Mutating a minibinder against a Woesebacteria protein

The surface covered by the binder was a mostly helical stretch of an HTH crp-type domain-containing protein from Candidatus Woesebacteria, where hydrophobic side chains lay among polar and charged ones.

The target sequence, possibly one domain of the protein, was: MVEPNTSQKIEDFFSKYKKLDYKKGDTLIHGEDEPQGIYYLVKGNVRMFSLTADGKEFTLNIFKPNSYFPMIWAIADIPNAYYYEAMSDIEVVRAPKNDVLTKLIKNDQKVLFELTKRIMVGMGGLLTRIQYLLTADAHQRVASVIVMLTKRFGEKKKDKMIIEIPFTHQEIANLAGLTRETTSLELKKMTDKKLVYRKGKMWVINDLNKLVEESLIILDEKPLPYTF

The 90-residue starting minibinder was: MKVEDFDIGKYGLEGNEDFIDQLNEALEKVDSGDFEELFEGYRDIVAIFIEFMAENPPTLDQVKKLLRLFYEVLAYVLEKAIEIKKKKKQ

Modelled complex:
């Protein structure tokens, strides 16, 4: 359980550092580079991805406001292997690694526990996503991605769910581990079944329960936070 | 696989028998050869680590060791999941 005092301590710590702005598409951390520090996401979204051997992108996580990254590099001294890219115009605050270790978490076991818990839950959620990548066909993968995006970024409006972040077919493909063309085909099938449709740049979910039936996601399972 | 196979002395976990027993039970599910059991075991592992830290608030040095062990255990889970996938293709 996140305590209000712990969240406030973290926010107070980062409030001492300069705000930085990035535009959609900007890279915050290049793969295999040592990060310049720990980023606190104030506004917008950041995606974490790797490159396959043939240069294709595979999106591992999408961070939303009040996220911190890369925390496993900072706490566990595991070298960074991933790209972090702005998915929208964003506002972040960046603190040096040593400041985070010595000024935020040293001698504060509650903050240390909260940050470590978020890392473990995040890594746990990644393996859940790998489950459907290993076991699902293309249709199930795309349905699973859409269900997960709805759970993480969806907002109920009347009797429908709207994913409040625009996702292109390519961005969905990067999450599903598929080509854009295959993803577009599966999205068309779902649209023809009236399970989803596009309104402007947003995806609208007409019947979440029926979409779940076509996915590998179980709605009533007690959630671990998903990493994408 | 057993937690002892990860050289638990390296991670400072000697004497934490309940934690070790819980992890070994979860690893049996991971080793089962079945995806559903494997992912159940994996979710158990995440919960076991979080509960252990809640009951035994660790220092920063202890957290580094716990995270490294956690990372190795999750890598093992992934390896086993890939093995199950390969067997189903045969």
């Amino acid at each position: 359980m996140v305590e209000p005092n712990t969240s406030q301590k973290i926010e107070d710590f980062f409030s001492k550092y300069k705000k930085l702005d990035y535009k959609k598409g900007d890279t915050l951390i290049h793969g295999e580079d040592e990060p310049q520090g720990i980023y606190y996401l104030v506004k917008g979204n950041v995606r974490m991805f790797s490159l396959t051997a043939d240069g294709k992108e595979f999106t591992l996580n999408i961070f939303k406001p009040n996220s911190y990254f890369p925390m496993i590099w900072a706490i566990a001294d595991i070298p960074n292997a991933y790209y972090y890219e702005a998915m929208s115009d964003i506002e972040v605050v960046r603190a040096p690694k040593n400041d985070v270790l010595t000024k935020l978490i040293k001698n504060d076991q509650k903050v240390l526990f909260e940050l470590t818990k978020r890392i473990m839950v995040g890594m746990g959620g990644l393996l859940t996503r790998i489950q459907y990548l290993l076991t699902a066909d293309a249709h199930q993968r795309v349905a699973s991605v859409i269900v997960m995006l709805t759970k993480r970024f969806g907002e109920k409006k009347k009797d429908k769910m709207i994913i409040e972040i625009p996702f292109t077919h390519q961005e969905i493909a990067n999450l599903a581990g598929l080509t854009r063309e295959t993803t577009s085909l599966e999205l068309k099938k779902m649209t023809d079944k009236k399970l989803v449709y596009r309104k402007g740049k947003m995806w609208v979910i007409n019947d979440l329960n029926k979409l779940v039936e076509e996915s590998l996601i179980i709605l009533d399972e007690k959630p671990l936070p998903y990493t994408f | 696989m057993k937690v002892e196979d990860f050289d638990i002395g390296k991670y400072g976990l000697e004497g934490n028998e309940d934690f070790i027993d819980q992890l070994n039970e979860a690893l049996e599910k991971v080793d089962s050869g079945d995806f559903e059991e494997l992912f159940e075991g994996y979710r158990d592992i995440v919960a076991i680590f979080i509960e252990f830290m809640a009951e035994n608030p660790p220092t920063l040095d202890q957290v580094k060791k716990l995270l490294r062990l956690f990372y190795e255990v999750l890598a093992y889970v992934l390896e086993k999941a890939i093995e199950i996938k390969k067997k189903k293709k045969q």

The binder met this surface with its second and third helices and the loop between them. Every structure and binding outcome here came from computation, not experiment.

The first candidate carried K85A, and the predicted effect was negative. In binder helix 3, Lys85 had rested against the target's Leu134 and hydrogen-bonded to its backbone. Lysine offers a long hydrocarbon stem and a donor at its tip. Alanine has neither and only grazed the target, which probably explained the decline.

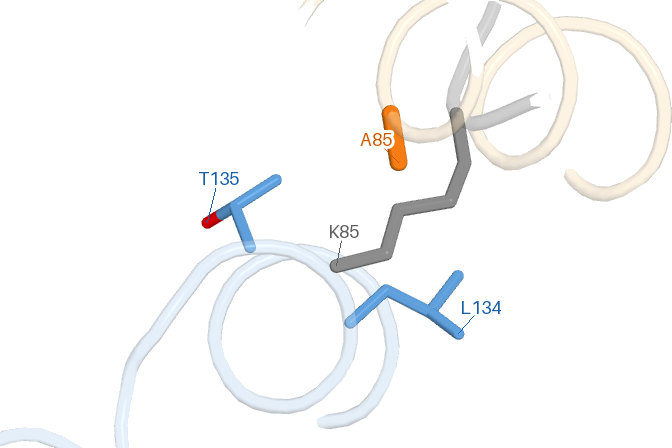
K85A is shown near target Leu134 and Thr135, with the old side chain gray, the new one orange and target residues blue. Throughout, dashed lines are the polar contacts of just the one model drawn; the text follows the consensus of the predictions, so the two can differ.

Combining F49M, L67W and L78V underperformed the starting design in silico. Binder Met49 still met target Met120, but the bulky Trp67 exchanged target Ile75 and Thr116 for Ile72 and Met123, and the shorter Val78 no longer reached target Ile130. The hydrogen bond from binder Arg68 to the target backbone also disappeared. All three replacements were hydrophobic, suggesting a problem of shape, though none could be blamed individually.

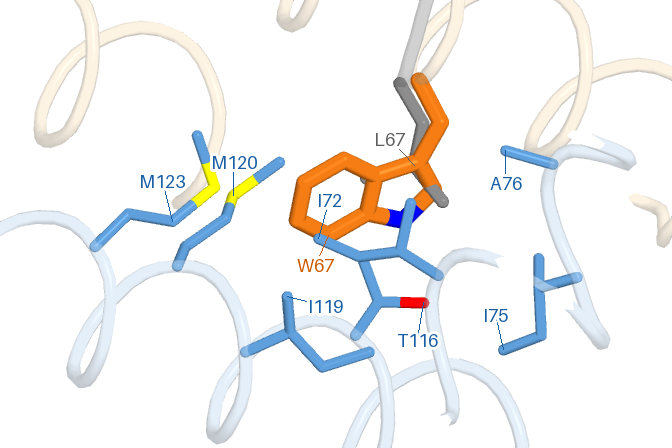
L67W is shown among target Ile72, Ile75, Ala76, Thr116, Ile119, Met120 and Met123.

With F39G, L60K, R68S and A81Q, computed binding went down sharply. Binder Gly39 lost the phenylalanine's contact with target Gln131, and Ser68 lost the arginine's hydrogen bond to the backbone of target Ala76. Binder Leu60 had lain against target Leu112, whereas lysine brought a charge beside target Leu101. The binder's new Gln81 reached target Gln131, apparently too little compensation.

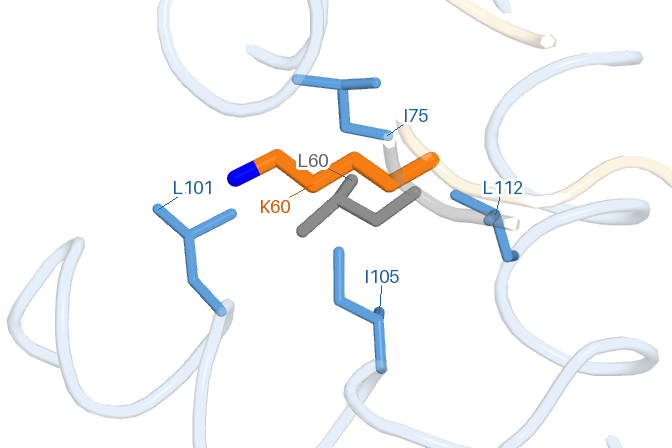
L60K is shown with target Ile75, Leu101, Ile105 and Leu112.

The set F39N, L60Y and L67A was predicted to be severely damaging. The binder could not be placed reliably, so only the old contacts offered clues. Its Leu67 had nestled among target Ile75, Ala76, Thr116, Ile119 and Met120. Alanine would plausibly leave that largely hydrophobic patch underfilled, although the other mutations also altered contact positions.

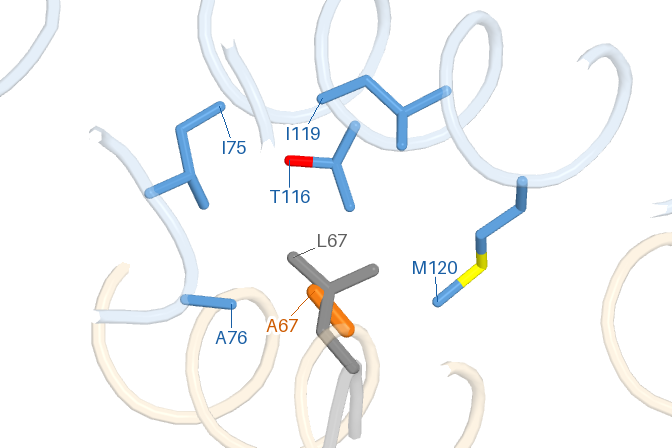
L67A is shown with target Ile75, Ala76, Thr116, Ile119 and Met120.

P58A, in the binder's connecting loop, outperformed the starting design in silico. Pro58 had only brushed the target, while Ala58 formed a backbone hydrogen bond to target Gln109, replacing one from binder Pro57. Unlike proline, alanine has a backbone NH and more conformational freedom, which may have let the loop settle. Binder Met53 and Leu66 also gained contacts with target Lys117 and Met120, respectively. This candidate became the best design so far.

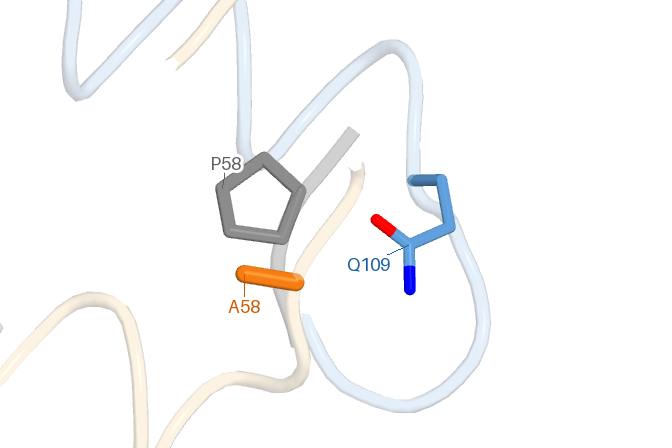
P58A is shown beside target Gln109.

Adding G33L was predicted to be harmful. Neither residue at this binder loop position touched the target consistently. Elsewhere, binder Phe35 and Phe39 gained contacts while Met53 lost target Lys117, so the contacts gave no clear explanation. Glycine may have allowed a backbone shape that leucine disfavors.

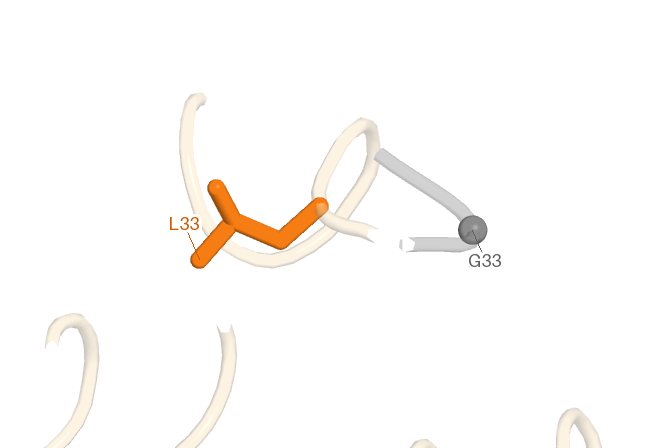
G33L is shown with the old binder laid onto the new pose and no target residue close enough to draw.

The predicted effect of F39M, R43N, L60E and F70L was strongly negative, and no dependable model of the complex emerged. Asparagine could not reproduce the salt bridge from binder Arg43 to target Asp220, and Leu70 lacked the ring that had covered target Met120 and Met123. Glutamate put a charge where binder Leu60 had met target Leu101 and Leu112. Burying a charge is costly, but its share of this result was unknown.

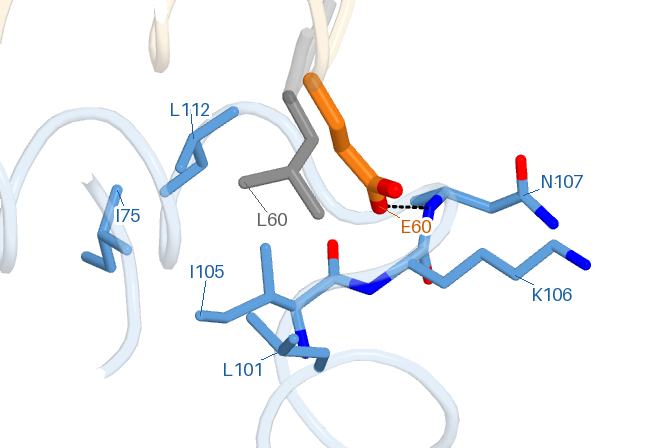
L60E is shown with target residues including Ile75, Leu101, Ile105 and Leu112.

When L38Y was tried in binder helix 2, computed binding went down. Leu38 had made no lasting target contact, whereas tyrosine lay against target Gln131 and hydrogen-bonded to it. Other contacts appeared too, although binder Phe35 lost target Leu134. These changes did not readily explain the result: a new hydrogen bond does not guarantee a gain.

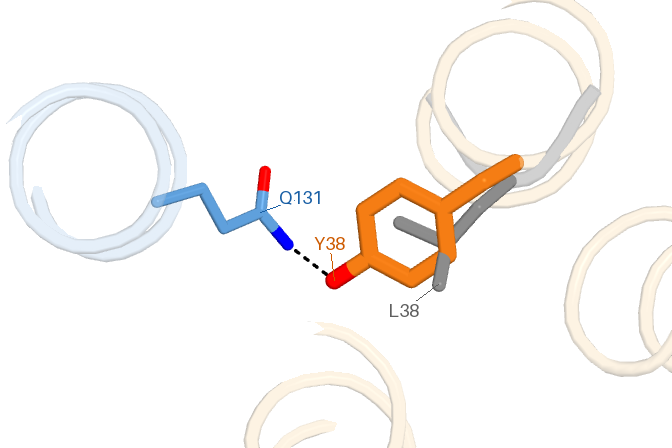
L38Y is shown beside target Gln131, with the old binder laid onto the new pose.

A candidate bearing R43I, F49L and A58L underperformed in silico. Binder Ile43 kept contact with target Leu224 but gave up the arginine's salt bridge to target Asp220 and hydrogen bond to the backbone of target Lys222. Binder Leu49 still touched target Met120, while Leu58 lost the backbone hydrogen bond to target Gln109. The missing polar links were a plausible cause, and P58A remained the only mutation kept.

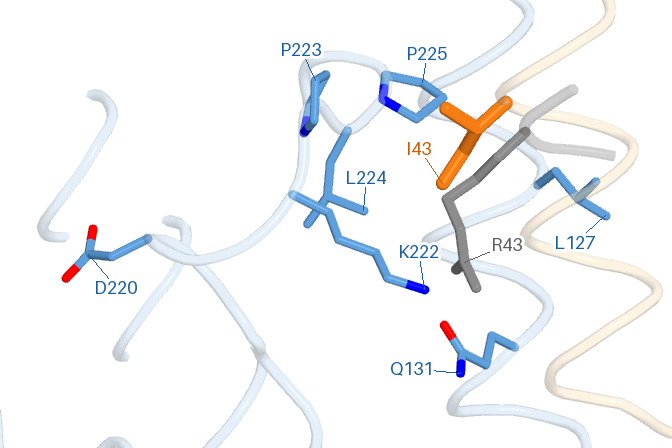
R43I is shown with target residues including Asp220, Lys222 and Leu224.

Together, Y42V, P57N and T59N were predicted to be advantageous. In binder helix 2, Val42 lost the tyrosine's hydrogen bond to the backbone of target Met123 but stayed against target Gly124 and Leu127. Both loop asparagines only skimmed the target. Binder Phe39, Val46 and Ile50 gained target Thr128, Val121 and Phe113, respectively, though some other contacts lapsed. The smaller valine may have let the helix seat differently, but it was never tested alone. All three mutations were carried forward.

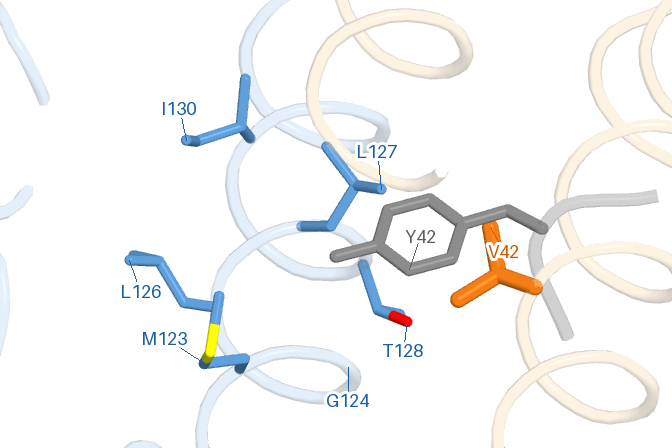
Y42V is shown with target residues including Met123, Gly124, Leu127 and Thr128.

V42A, N57P and F70R had a negative predicted effect on that new design. Binder Ala42 kept target Leu127 but lost Gly124, and Pro57 leaned on target Gln109. Binder Arg70 hydrogen-bonded to the backbone of target Ile119, yet carried a charge alongside target Met120 and Met123, probably a poor trade for phenylalanine. The three helix 2 contacts just gained also gave way to others.

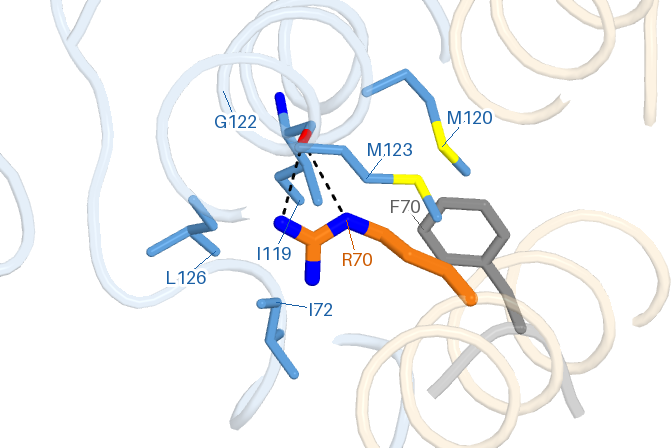
F70R is shown with target residues including Ile119, Met120 and Met123.

Computed binding went far down with E40N, I50Q, N57Y and L67F, and the binder's placement was too uncertain to interpret. Its Glu40 and Asn57 had made little contact, whereas its Ile50 had lain against target Phe113, Lys117 and Met120. A polar glutamine there, or a rigid ring in the space binder Leu67 had occupied, could have disrupted the fit.

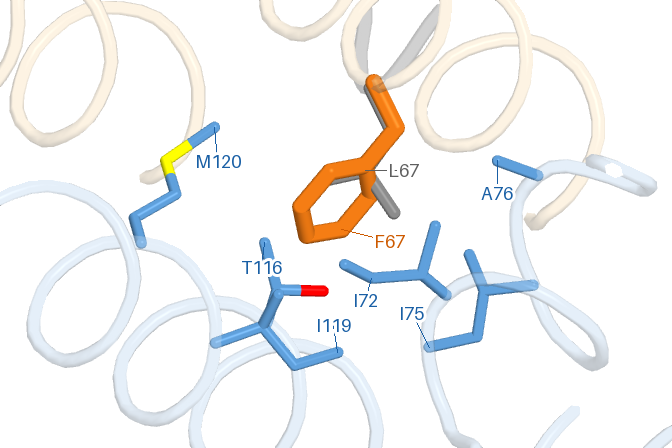
L67F is shown among target Ile72, Ile75, Ala76, Thr116, Ile119 and Met120.

A54K was predicted to be tolerated, with essentially no change. Like alanine, lysine at this helix 2 position touched target Phe113, presumably through its hydrocarbon stem. The site seemed to have room for a longer side chain, but the mutation was not kept.

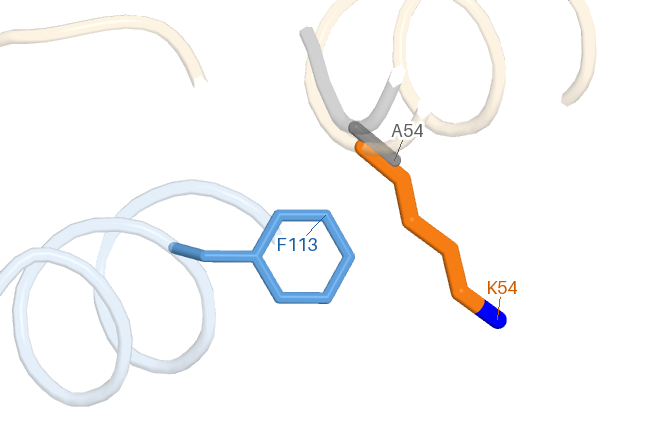
A54K is shown beside target Phe113.

The combination of L38Y, F39Q, A54E and V77A outperformed the best design so far in silico. Binder Gln39 hydrogen-bonded to target Gln131 and the backbone of target Thr128, polar groups that a phenylalanine ring could not satisfy. Binder Glu54 kept target Phe113 and added a salt bridge to target Lys117, which lysine could not have supplied. Binder Tyr38 rested on target Gln131, while Ala77 largely withdrew from target Leu127. All four were kept, with the credit shared. Since L38Y alone had underperformed earlier, it either suited this new setting or was outweighed by its companions.

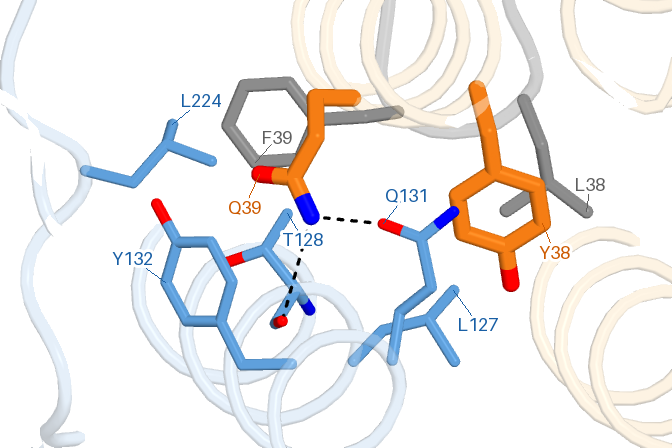
F39Q and L38Y are shown with target Leu127, Thr128, Gln131, Tyr132 and Leu224.

F35S was predicted to be harmless, leaving computed binding about level. In binder helix 2, Phe35 had spread across target Gln131, Tyr132 and Thr135, while serine simply hydrogen-bonded to Gln131. That bond may have offset the lost packing on this fairly polar patch. Phenylalanine was retained.

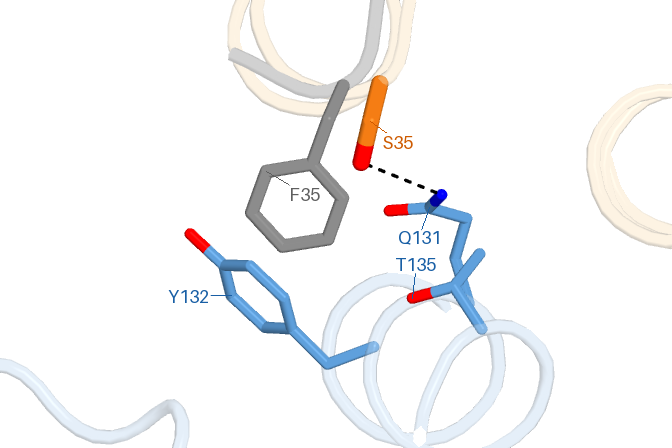
F35S is shown with target Gln131, Tyr132 and Thr135.

The best design overall carried L38Y, F39Q, Y42V, A54E, P57N, P58A, T59N and V77A. It far outperformed the start in silico, and its interface was modelled with confidence.

Its sequence was: MKVEDFDIGKYGLEGNEDFIDQLNEALEKVDSGDFEEYQEGVRDIVAIFIEFMEENNANLDQVKKLLRLFYEVLAYALEKAIEIKKKKKQ

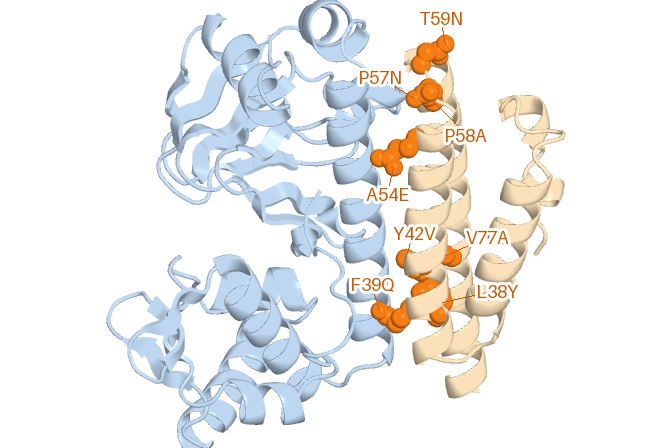
The final complex is shown with the target pale blue, the binder pale orange and side chains that differ from the start as orange spheres.

The predictions favored a hydrophobic center, with binder Phe49, Ile50, Leu67 and Phe70 around target Met120, Leu60 on target Leu112, and a compact Val42 against target Gly124 and Leu127. Around it they favored matched polar partners: binder Gln39 with target Thr128 and Gln131, binder Glu54 with target Lys117, the backbone of binder Ala58 with target Gln109, and the binder's long Arg68 and Lys85 reaching the target backbone. Binder positions 35 and 54 accepted quite different side chains. The predictions argued against trimming binder Lys85 to alanine or replacing its Gly33 with leucine. Less certainly, because these mutations came in groups, they disfavored resizing binder Leu67, making position 50 polar, or placing a charge at position 60 or 70.